# Fitting a minibinder to a helix and strand of a Vibrio acyl-CoA synthetase

The surface covered by this 75-residue minibinder consisted of a helical face and a neighbouring strand of an acyl-CoA synthetase from Vibrio. Structures and outcomes alike came from computed models of the complex, and none was measured.

Target sequence: MNALSLIVTGLALSSTLSYASSFKEATTHQRAQFVTDSVSSEAKAEDLANKFVAEMYEKDSLALSQKLPTRHRRADKRTFEITSTSVHYKTELRHGGVPAVQGVIDVKYTYTYRAKK

Starting binder: QVHFEVDPSFNERQLNNYIYRTFARAQRRDPELALEFRDDMRRRFPDDEKVQRILDILVELLYERIREEERRRRQ

The two are predicted to dock like this:
Amino acid sequence: MNALSLIVTGLALSSTLSYASSFKEATTHQRAQFVTDSVSSEAKAEDLANKFVAEMYEKDSLALSQKLPTRHRRADKRTFEITSTSVHYKTELRHGGVPAVQGVIDVKYTYTYRAKK
Amino acid sequence: QVHFEVDPSFNERQLNNYIYRTFARAQRRDPELALEFRDDMRRRFPDDEKVQRILDILVELLYERIREEERRRRQ
Repeated sequence: MNALSLIVTGLALSSTLSYASSFKEATTHQRAQFVTDSVSSEAKAEDLANKFVAEMYEKDSLALSQKLPTRHRRADKRTFEITSTSVHYKTELRHGGVPAVQGVIDVKYTYTYRAKK
Repeated sequence: QVHFEVDPSFNERQLNNYIYRTFARAQRRDPELALEFRDDMRRRFPDDEKVQRILDILVELLYERIREEERRRRQ
């Protein structure tokens, strides 16, 4: 009777310890790209890109998690953070030589997630 | 008076990112702090047309948000 009770108690302690060590936090570094609407000049494309970047930096972590790709199941949506942005422009000549310009916005960001050990 | 530190070695991209981030952080605390930051950046970079345009856009967006919040309070 007492020996059986000790065995059951030992198993419960082992289960508790195993549960406590199941996960570790990790930080991931991610990139995403956005493209502005096509406009007739680089200056107009720059204005669009500047507004987009400003709005991105104004977002809290949860709003960022809704806009930026989440590539891990156990991602912590409260830890999203932009680390940098950069902008370059693509110009296309349309029929008749009319320029069409887009801003290309590269966003680097981080978040933490829980990984299985 | 609030003091904003700018790393003198920033390239254009780093400076722009610093401005976006710092303005956003300031306005979360106090919209007036964000406007003080705008004034400081205008003083430091008076001839940088890209910086001036970014600052104009940031202030425009700030006032749009204030106006939008006022509309919600009236509903």

The target's helical face ran from the acidic Glu46 and Asp47, through Asn50, Lys51, Val53 and Ala54, to Tyr57 and Glu58. Its strand spanned Ile82 to Ser86. The binder's first helix reached both elements, while its third lay against the helical face. Below, target residues are labelled as such, and all others belong to the binder. Each trial was compared with the reference, the best design so far, initially the starting binder.

## Trial 1: Gln27Lys/Ile57His

Gln27Lys/Ile57His was predicted to hurt binding badly. Lys27 turned packing against target Glu58 into a salt bridge. Ile57, on the third helix, had rested on target Asn50 and Lys51; histidine left the lysine and hydrogen-bonded to target Asp47, while Arg53 switched its salt bridge from that aspartate to target Glu46. The imidazole may have fitted poorly, although the paired substitutions could not be separated.

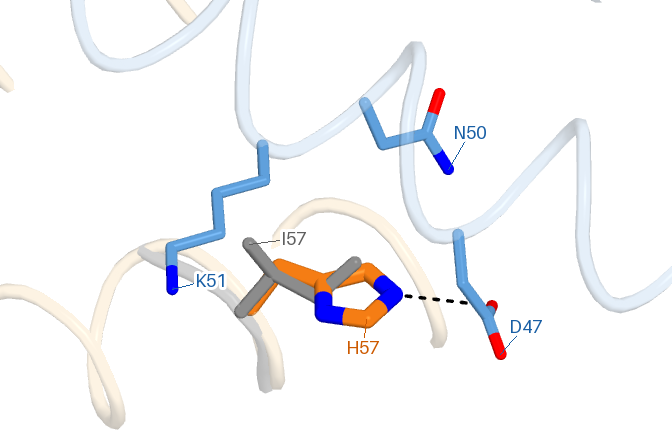
Ile57His beside target Asp47, Asn50 and Lys51, with the old side chain gray, the new one orange and target residues blue. Each close-up shows one of several predicted models, with close polar atoms joined by dashes; the text follows the consensus of the predictions, so the two can differ.

## Trial 2: Ile54Phe/Leu61Phe

For Ile54Phe/Leu61Phe, the computed verdict was much weaker binding. Ile54 had only grazed target Asn50, and Leu61 the stretch from target Lys51 to Glu58. The variant could not be placed reliably on the target, perhaps because the third helix had no room for two rigid rings.

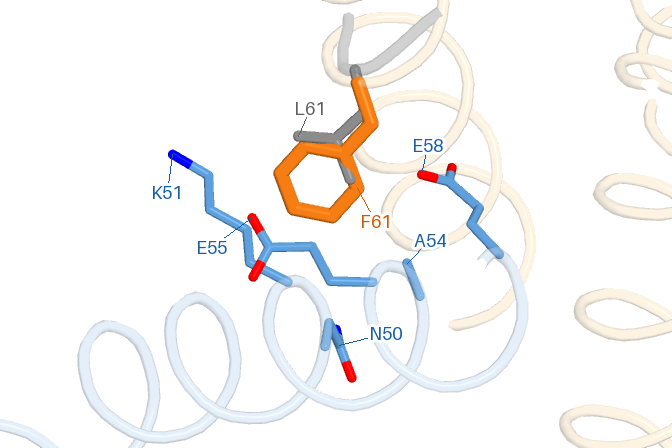
Leu61Phe, overlaid on the earlier pose, near target Lys51, Ala54, Glu55 and Glu58.

## Trial 3: Arg13Tyr/Lys50His

The model estimated that Arg13Tyr/Lys50His greatly diminished binding. On the strand, Arg13 had packed against target Thr85 and Ser86, whereas tyrosine kept only the serine. His50 hydrogen-bonded to target Glu46, which lysine had scarcely reached. These contacts did not explain so large a loss, though both substitutions removed positive charge.

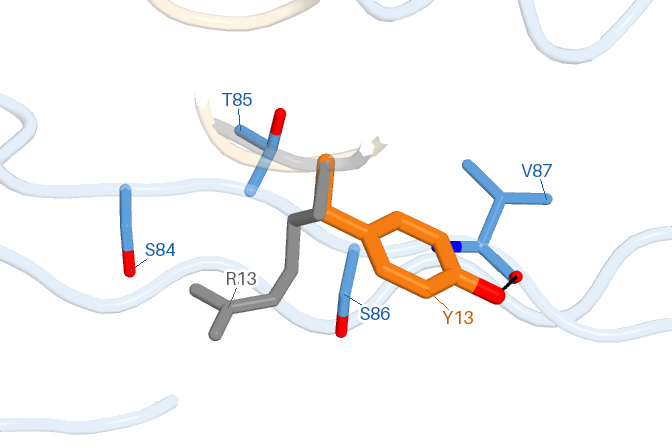
Arg13Tyr beside target Ser84, Thr85, Ser86 and Val87.

## Trial 4: Asn17Trp/Arg53Gln

With Asn17Trp/Arg53Gln, the binder was expected to bind far worse. Asn17 had linked the target's helix and strand, hydrogen-bonding to target Tyr57 and to both the side chain and backbone of target Thr85. Arg53 had paired with target Asp47. A bulky indole and a neutral amide seemed unlikely to reproduce those interactions, and no dependable pose emerged.

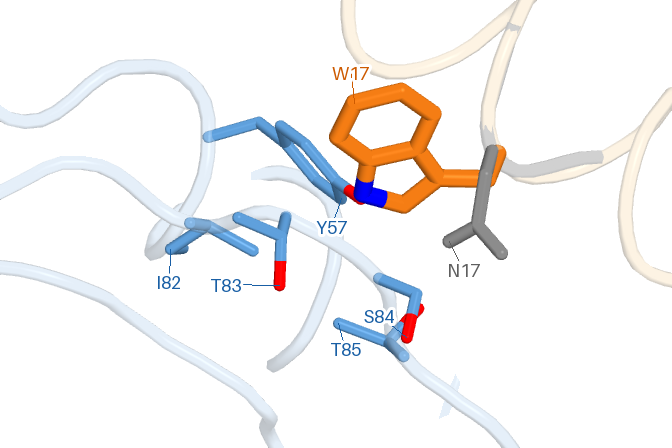
Asn17Trp, overlaid on the earlier pose, near target Tyr57 and Ile82 to Thr85.

## Trial 5: Arg28Tyr/Lys50Leu

Next came Arg28Tyr/Lys50Leu, a looser binder than the reference by prediction. Tyr28 lost arginine's hydrogen bond to the backbone of target Tyr57, and Leu50 put a hydrocarbon against target Glu46. New polar contacts, from Gln27 to target Glu58 and Arg53 to target Glu46, evidently did not compensate.

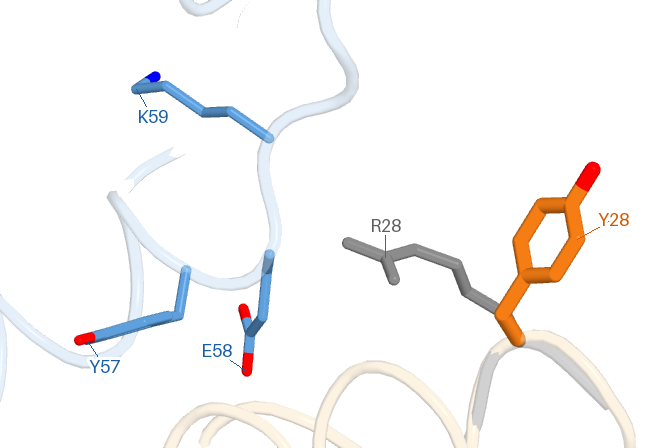
Arg28Tyr near target Tyr57, Glu58 and Lys59.

## Trial 6: Arg53Tyr/Glu60Tyr

Arg53Tyr/Glu60Tyr proved very harmful to modelled binding. Tyr53 packed against target Glu46 and Asn50 but reduced the salt bridge with target Asp47 to a hydrogen bond. Position 60 made no lasting contact before or after. Although Lys50 now paired with target Glu46, the result suggested that this acidic patch preferred arginine at 53.

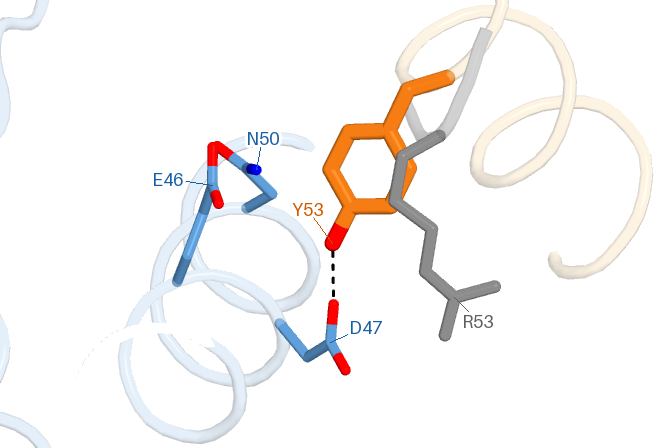
Arg53Tyr beside target Glu46, Asp47 and Asn50.

## Trial 7: Arg13Glu/Gln27Arg

On Arg13Glu/Gln27Arg, the prediction was tighter binding, and the variant became the reference. Arg27 preserved the packing against target Glu58 and added a salt bridge, a plausible source of the gain, though not an isolated one. Glu13 touched only target Ser86, as Tyr13 had, so losing the contact with target Thr85 was unlikely to explain trial 3.

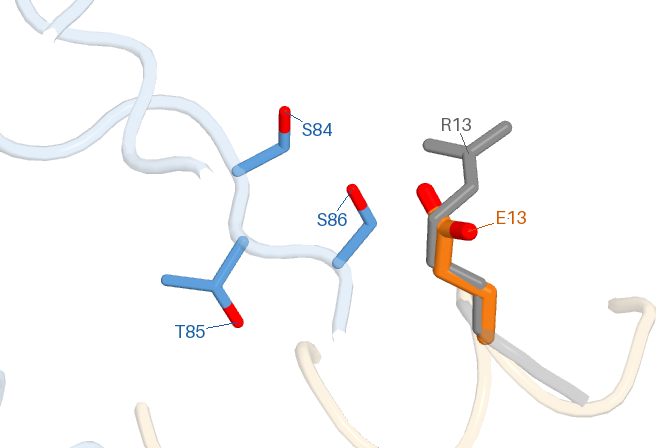
Arg13Glu beside target Ser84, Thr85 and Ser86.

## Trial 8: Arg25Glu/Leu61Phe

Arg25Glu/Leu61Phe was estimated to weaken binding. Phe61 packed against target Glu55 instead of target Lys51. Arg25 had brushed target Glu81, whereas glutamate made no stable contact. Either the ring's altered packing or the charge reversal near an acid could have been responsible.

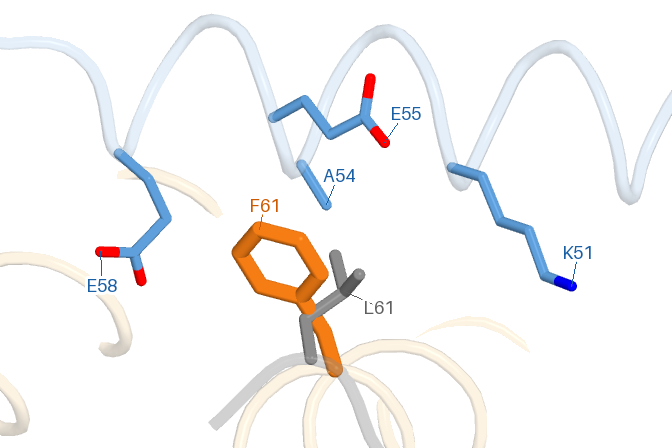
Leu61Phe near target Lys51, Ala54, Glu55 and Glu58.

## Trial 9: Tyr20Lys/Leu61Met

Given Tyr20Lys/Leu61Met, the binder was predicted to bind about equally well. Like tyrosine, Lys20 hydrogen-bonded to target Asn50 and lay against target Val53 and Tyr57, but it lost target Ala54. Flexible Met61 extended its packing from target Lys51 to Ala54 and Glu55. This may have offset losses elsewhere, including hydrogen bonds from Asn17 to target Tyr57 and from Arg21 to the backbone of target Thr83. The reference stayed.

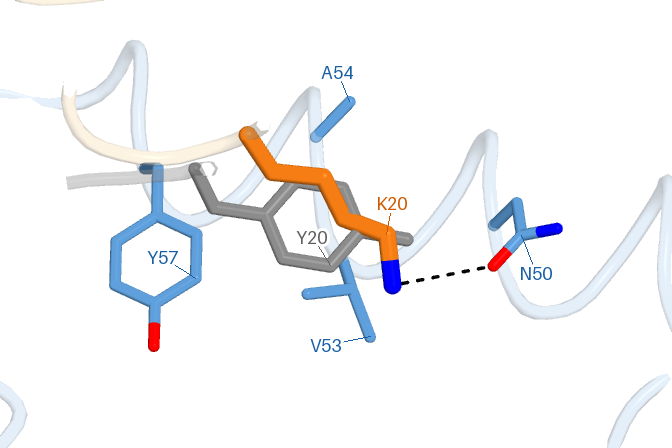
Tyr20Lys against target Asn50, Val53, Ala54 and Tyr57.

## Trial 10: Asn17Met/Ile54Ser

The pair under evaluation was Asn17Met/Ile54Ser, and it gave a much looser binder in the model. Met17 packed against target Tyr57 and Ser84 but made none of asparagine's hydrogen bonds, and Arg21 and Arg28 lost theirs to the target backbone. Ser54, like isoleucine, hardly met target Asn50. Loss of the polar network was the likelier cause, though serine might also have loosened the binder's own packing.

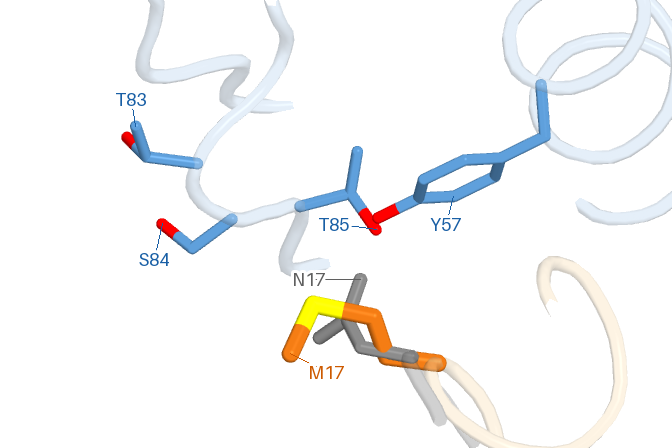
Asn17Met beside target Tyr57, Thr83, Ser84 and Thr85.

## Trial 11: Lys50Tyr/Ile57Asp

Lys50Tyr/Ile57Asp sharply reduced predicted binding. Asp57 hydrogen-bonded to target Asn50 but gave up packing against target Lys51 and brought a negative charge close to target Asp47, whose salt bridge with Arg53 disappeared. Repulsion probably outweighed both Tyr50's packing against target Glu46 and a new salt bridge from Glu60 to target Lys51.

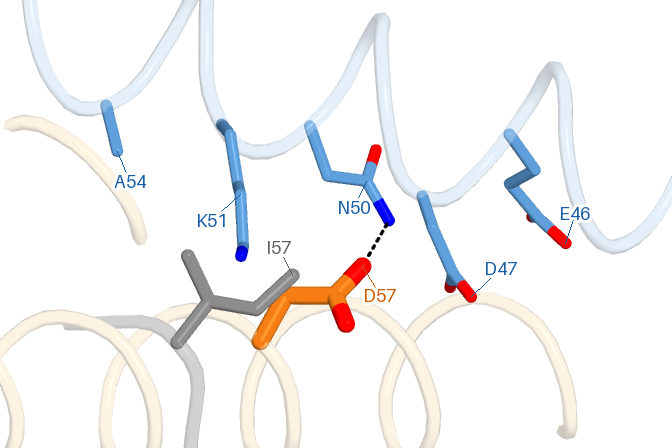
Ile57Asp near target Glu46, Asp47, Asn50, Lys51 and Ala54.

## Trial 12: Asn17Leu/Arg21Phe

The computed call on Asn17Leu/Arg21Phe was far worse binding. Asn17 and Arg21, a helical turn apart, had each hydrogen-bonded to target Tyr57 and to the strand backbone. Neither hydrophobic replacement could supply such bonds, which plausibly explained why no convincing pose was found.

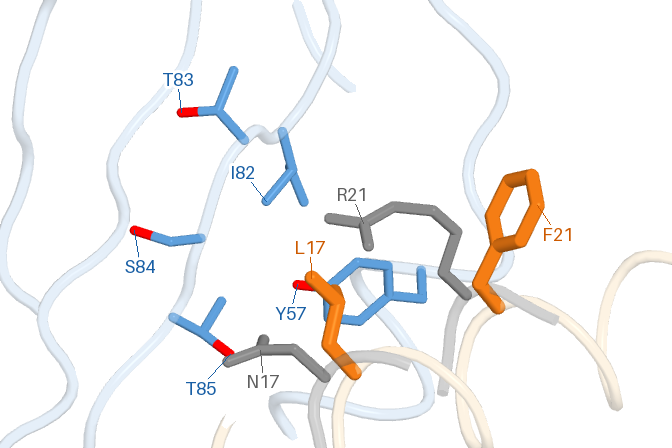
Asn17Leu/Arg21Phe near target Tyr57 and Ile82 to Thr85.

## Trial 13: Asp48Asn/Ile57Thr

By the model's estimate, Asp48Asn/Ile57Thr boosted binding, and it became the reference. Threonine, branched like isoleucine but smaller and more polar, kept the packing against target Asn50 and Lys51. Arg53 gained a hydrogen bond to the backbone of target Ala43, while Ala24 lost contact with target Glu58. Loop residue 48 made no persistent contact in either form, but removing its charge might have helped opposite an acidic surface.

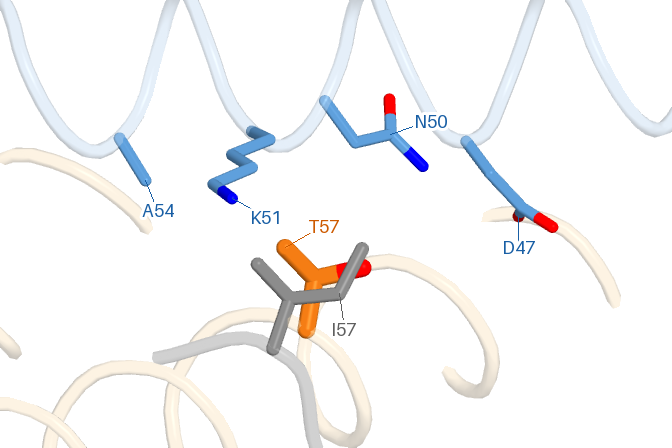
Ile57Thr against target Asp47, Asn50, Lys51 and Ala54.

## Trial 14: Lys50Arg/Arg65Ala

Carrying Lys50Arg/Arg65Ala, the binder was expected to bind much as before, and the reference stayed. Arg50 preserved lysine's charge and glancing contact with target Glu46. Ala65 abandoned both packing and a salt bridge with target Glu58, apparently at little cost, perhaps because Arg27 also served that glutamate.

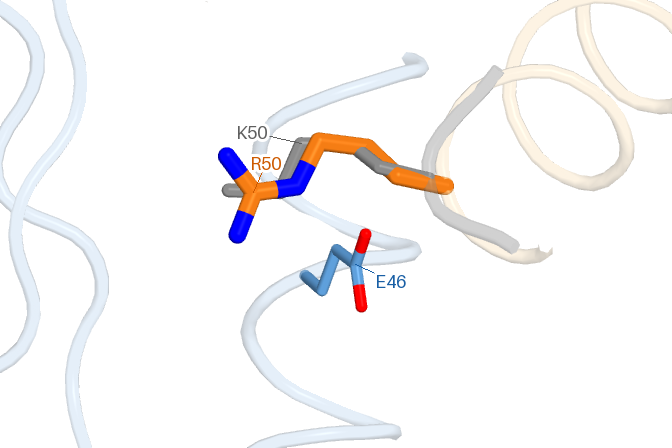
Lys50Arg near target Glu46.

## Trial 15: Tyr20Phe/Arg27Gln

Tyr20Phe/Arg27Gln yielded a binder predicted to be about as tight as the reference, which was retained. Phe20 lost the hydrogen bond to target Asn50 but packed against it and target Val53, Ala54 and Tyr57. Gln27 replaced the salt bridge to target Glu58 with a hydrogen bond, and Ala24 regained contact there. This cast doubt on crediting Arg27 alone for trial 7.

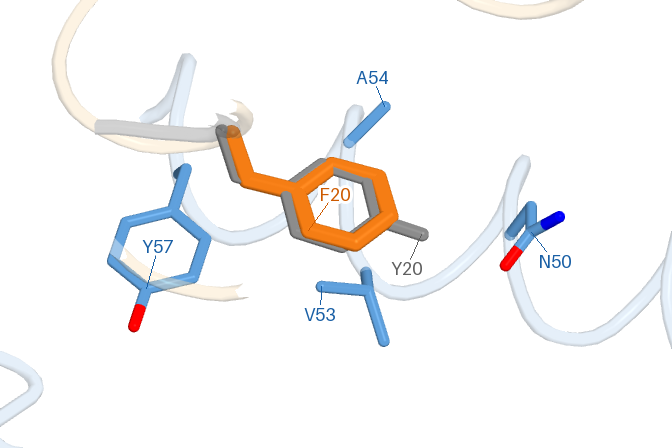
Tyr20Phe against target Asn50, Val53, Ala54 and Tyr57.

## Trial 16: Tyr20Phe/Arg21Lys

Tyr20Phe/Arg21Lys made little difference to modelled binding and was not carried forward. Phe20 packed as in the previous trial. Lys21 still lay against target Tyr57 but lacked arginine's hydrogen bonds to it and to the backbone of target Thr83. Those bonds, like the Tyr20 hydroxyl, appeared dispensable.

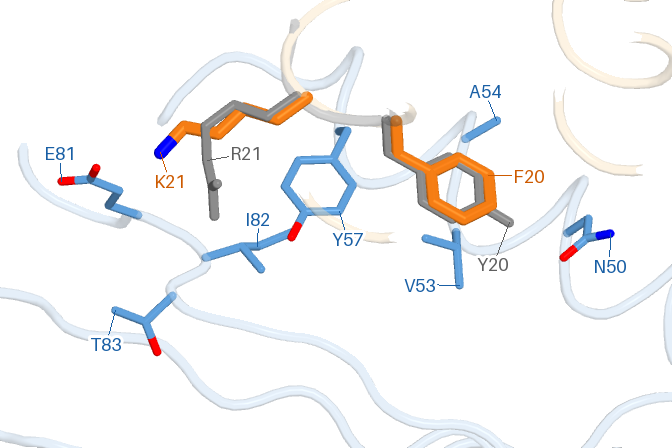
Tyr20Phe/Arg21Lys near target Asn50, Val53, Ala54, Tyr57 and Glu81 to Thr83.

## Trial 17: Thr57Gln/Leu61Gly

For Thr57Gln/Leu61Gly, the forecast was weaker binding. Gln57 touched target Asn50 and Lys51 just as threonine had, while Gly61 lost leucine's light contacts with target Lys51, Ala54 and Glu55. Glycine may have left a gap or destabilized the third helix, but a cost from the longer glutamine could not be excluded.

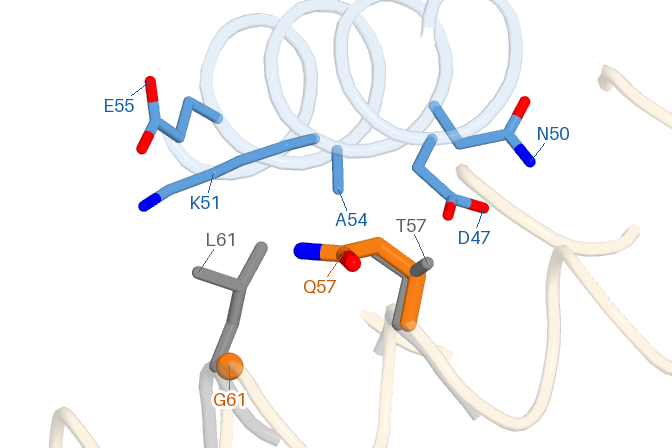
Thr57Gln/Leu61Gly near target Asp47, Asn50, Lys51, Ala54 and Glu55.

## Trial 18: Glu13Tyr/Lys50Gly

The model indicated that Glu13Tyr/Lys50Gly diminished binding. Position 13 still packed against target Ser86, position 50 remained marginal to target Glu46, and Arg21 gained a hydrogen bond to the backbone of target Ile82. The contacts offered no explanation, although position 50 had again lost its charge.

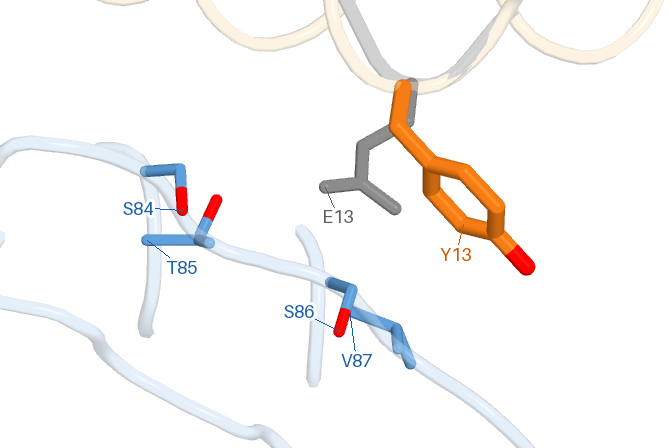
Glu13Tyr beside target Ser84, Thr85, Ser86 and Val87.

## Trial 19: Arg21Lys/Arg28Tyr

With Arg21Lys/Arg28Tyr, predicted binding was about unchanged, and the reference stood. Lys21 again kept only its packing against target Tyr57. Tyr28 made no stable contact, but Arg28 had by now only skimmed target Tyr57 and Glu58. Closer packing of Leu61 and a salt bridge from Glu64 to target Lys51 may have balanced the losses.

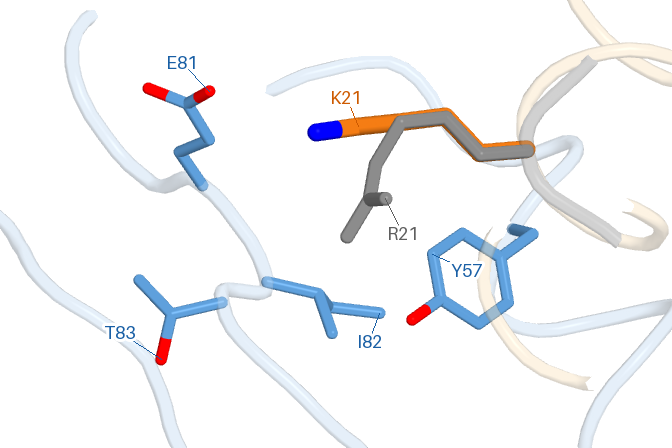
Arg21Lys near target Tyr57, Glu81, Ile82 and Thr83.

## The resulting design

The best design came from trial 13 and carried Arg13Glu/Gln27Arg/Asp48Asn/Ile57Thr. Its interface was modelled with confidence, and its predicted binding was far better than that of the starting binder.

Final binder: QVHFEVDPSFNEEQLNNYIYRTFARARRRDPELALEFRDDMRRRFPDNEKVQRILDTLVELLYERIREEERRRRQ

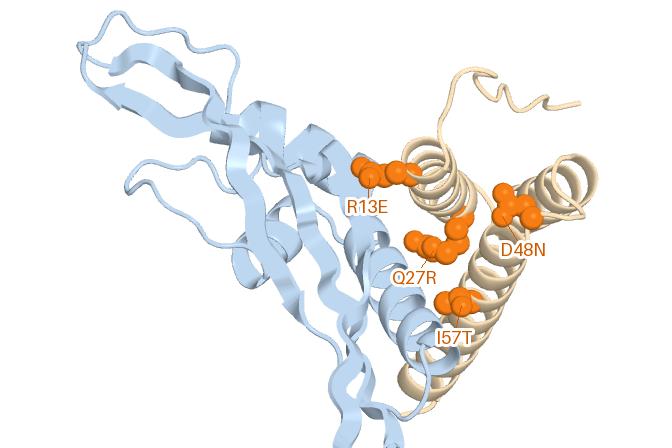
The final complex, with the target pale blue, the binder pale orange and side chains that differ from the start as orange spheres.

## What the target asked of a binder

Because substitutions came in pairs, each preference remained an inference. On the first helix, the predictions favored Asn17, a compact amide bonding to target Tyr57 and Thr85; every variant with a hydrophobic replacement fared far worse. Position 20 needed to cover target Val53 and Tyr57, with tyrosine, phenylalanine or lysine, and position 21 accepted either long basic side chain against target Tyr57. Arginine or glutamine at 27 suited target Glu58, and glutamate at 13 sat acceptably against target Ser86.

On the third helix, the predictions favored Arg53 against target Glu46 and Asp47, with lysine or arginine nearby at 50. Position 57 did best with a compact, branched, uncharged side chain against target Asn50 and Lys51. Leu58 covered target Ala54 but was never varied, position 61 accepted leucine or methionine, and Arg65 appeared expendable. The choices to avoid were an acid near target Asp47, aromatic rings at 13, 53, 54, 57 or 61, and glycine within this helix.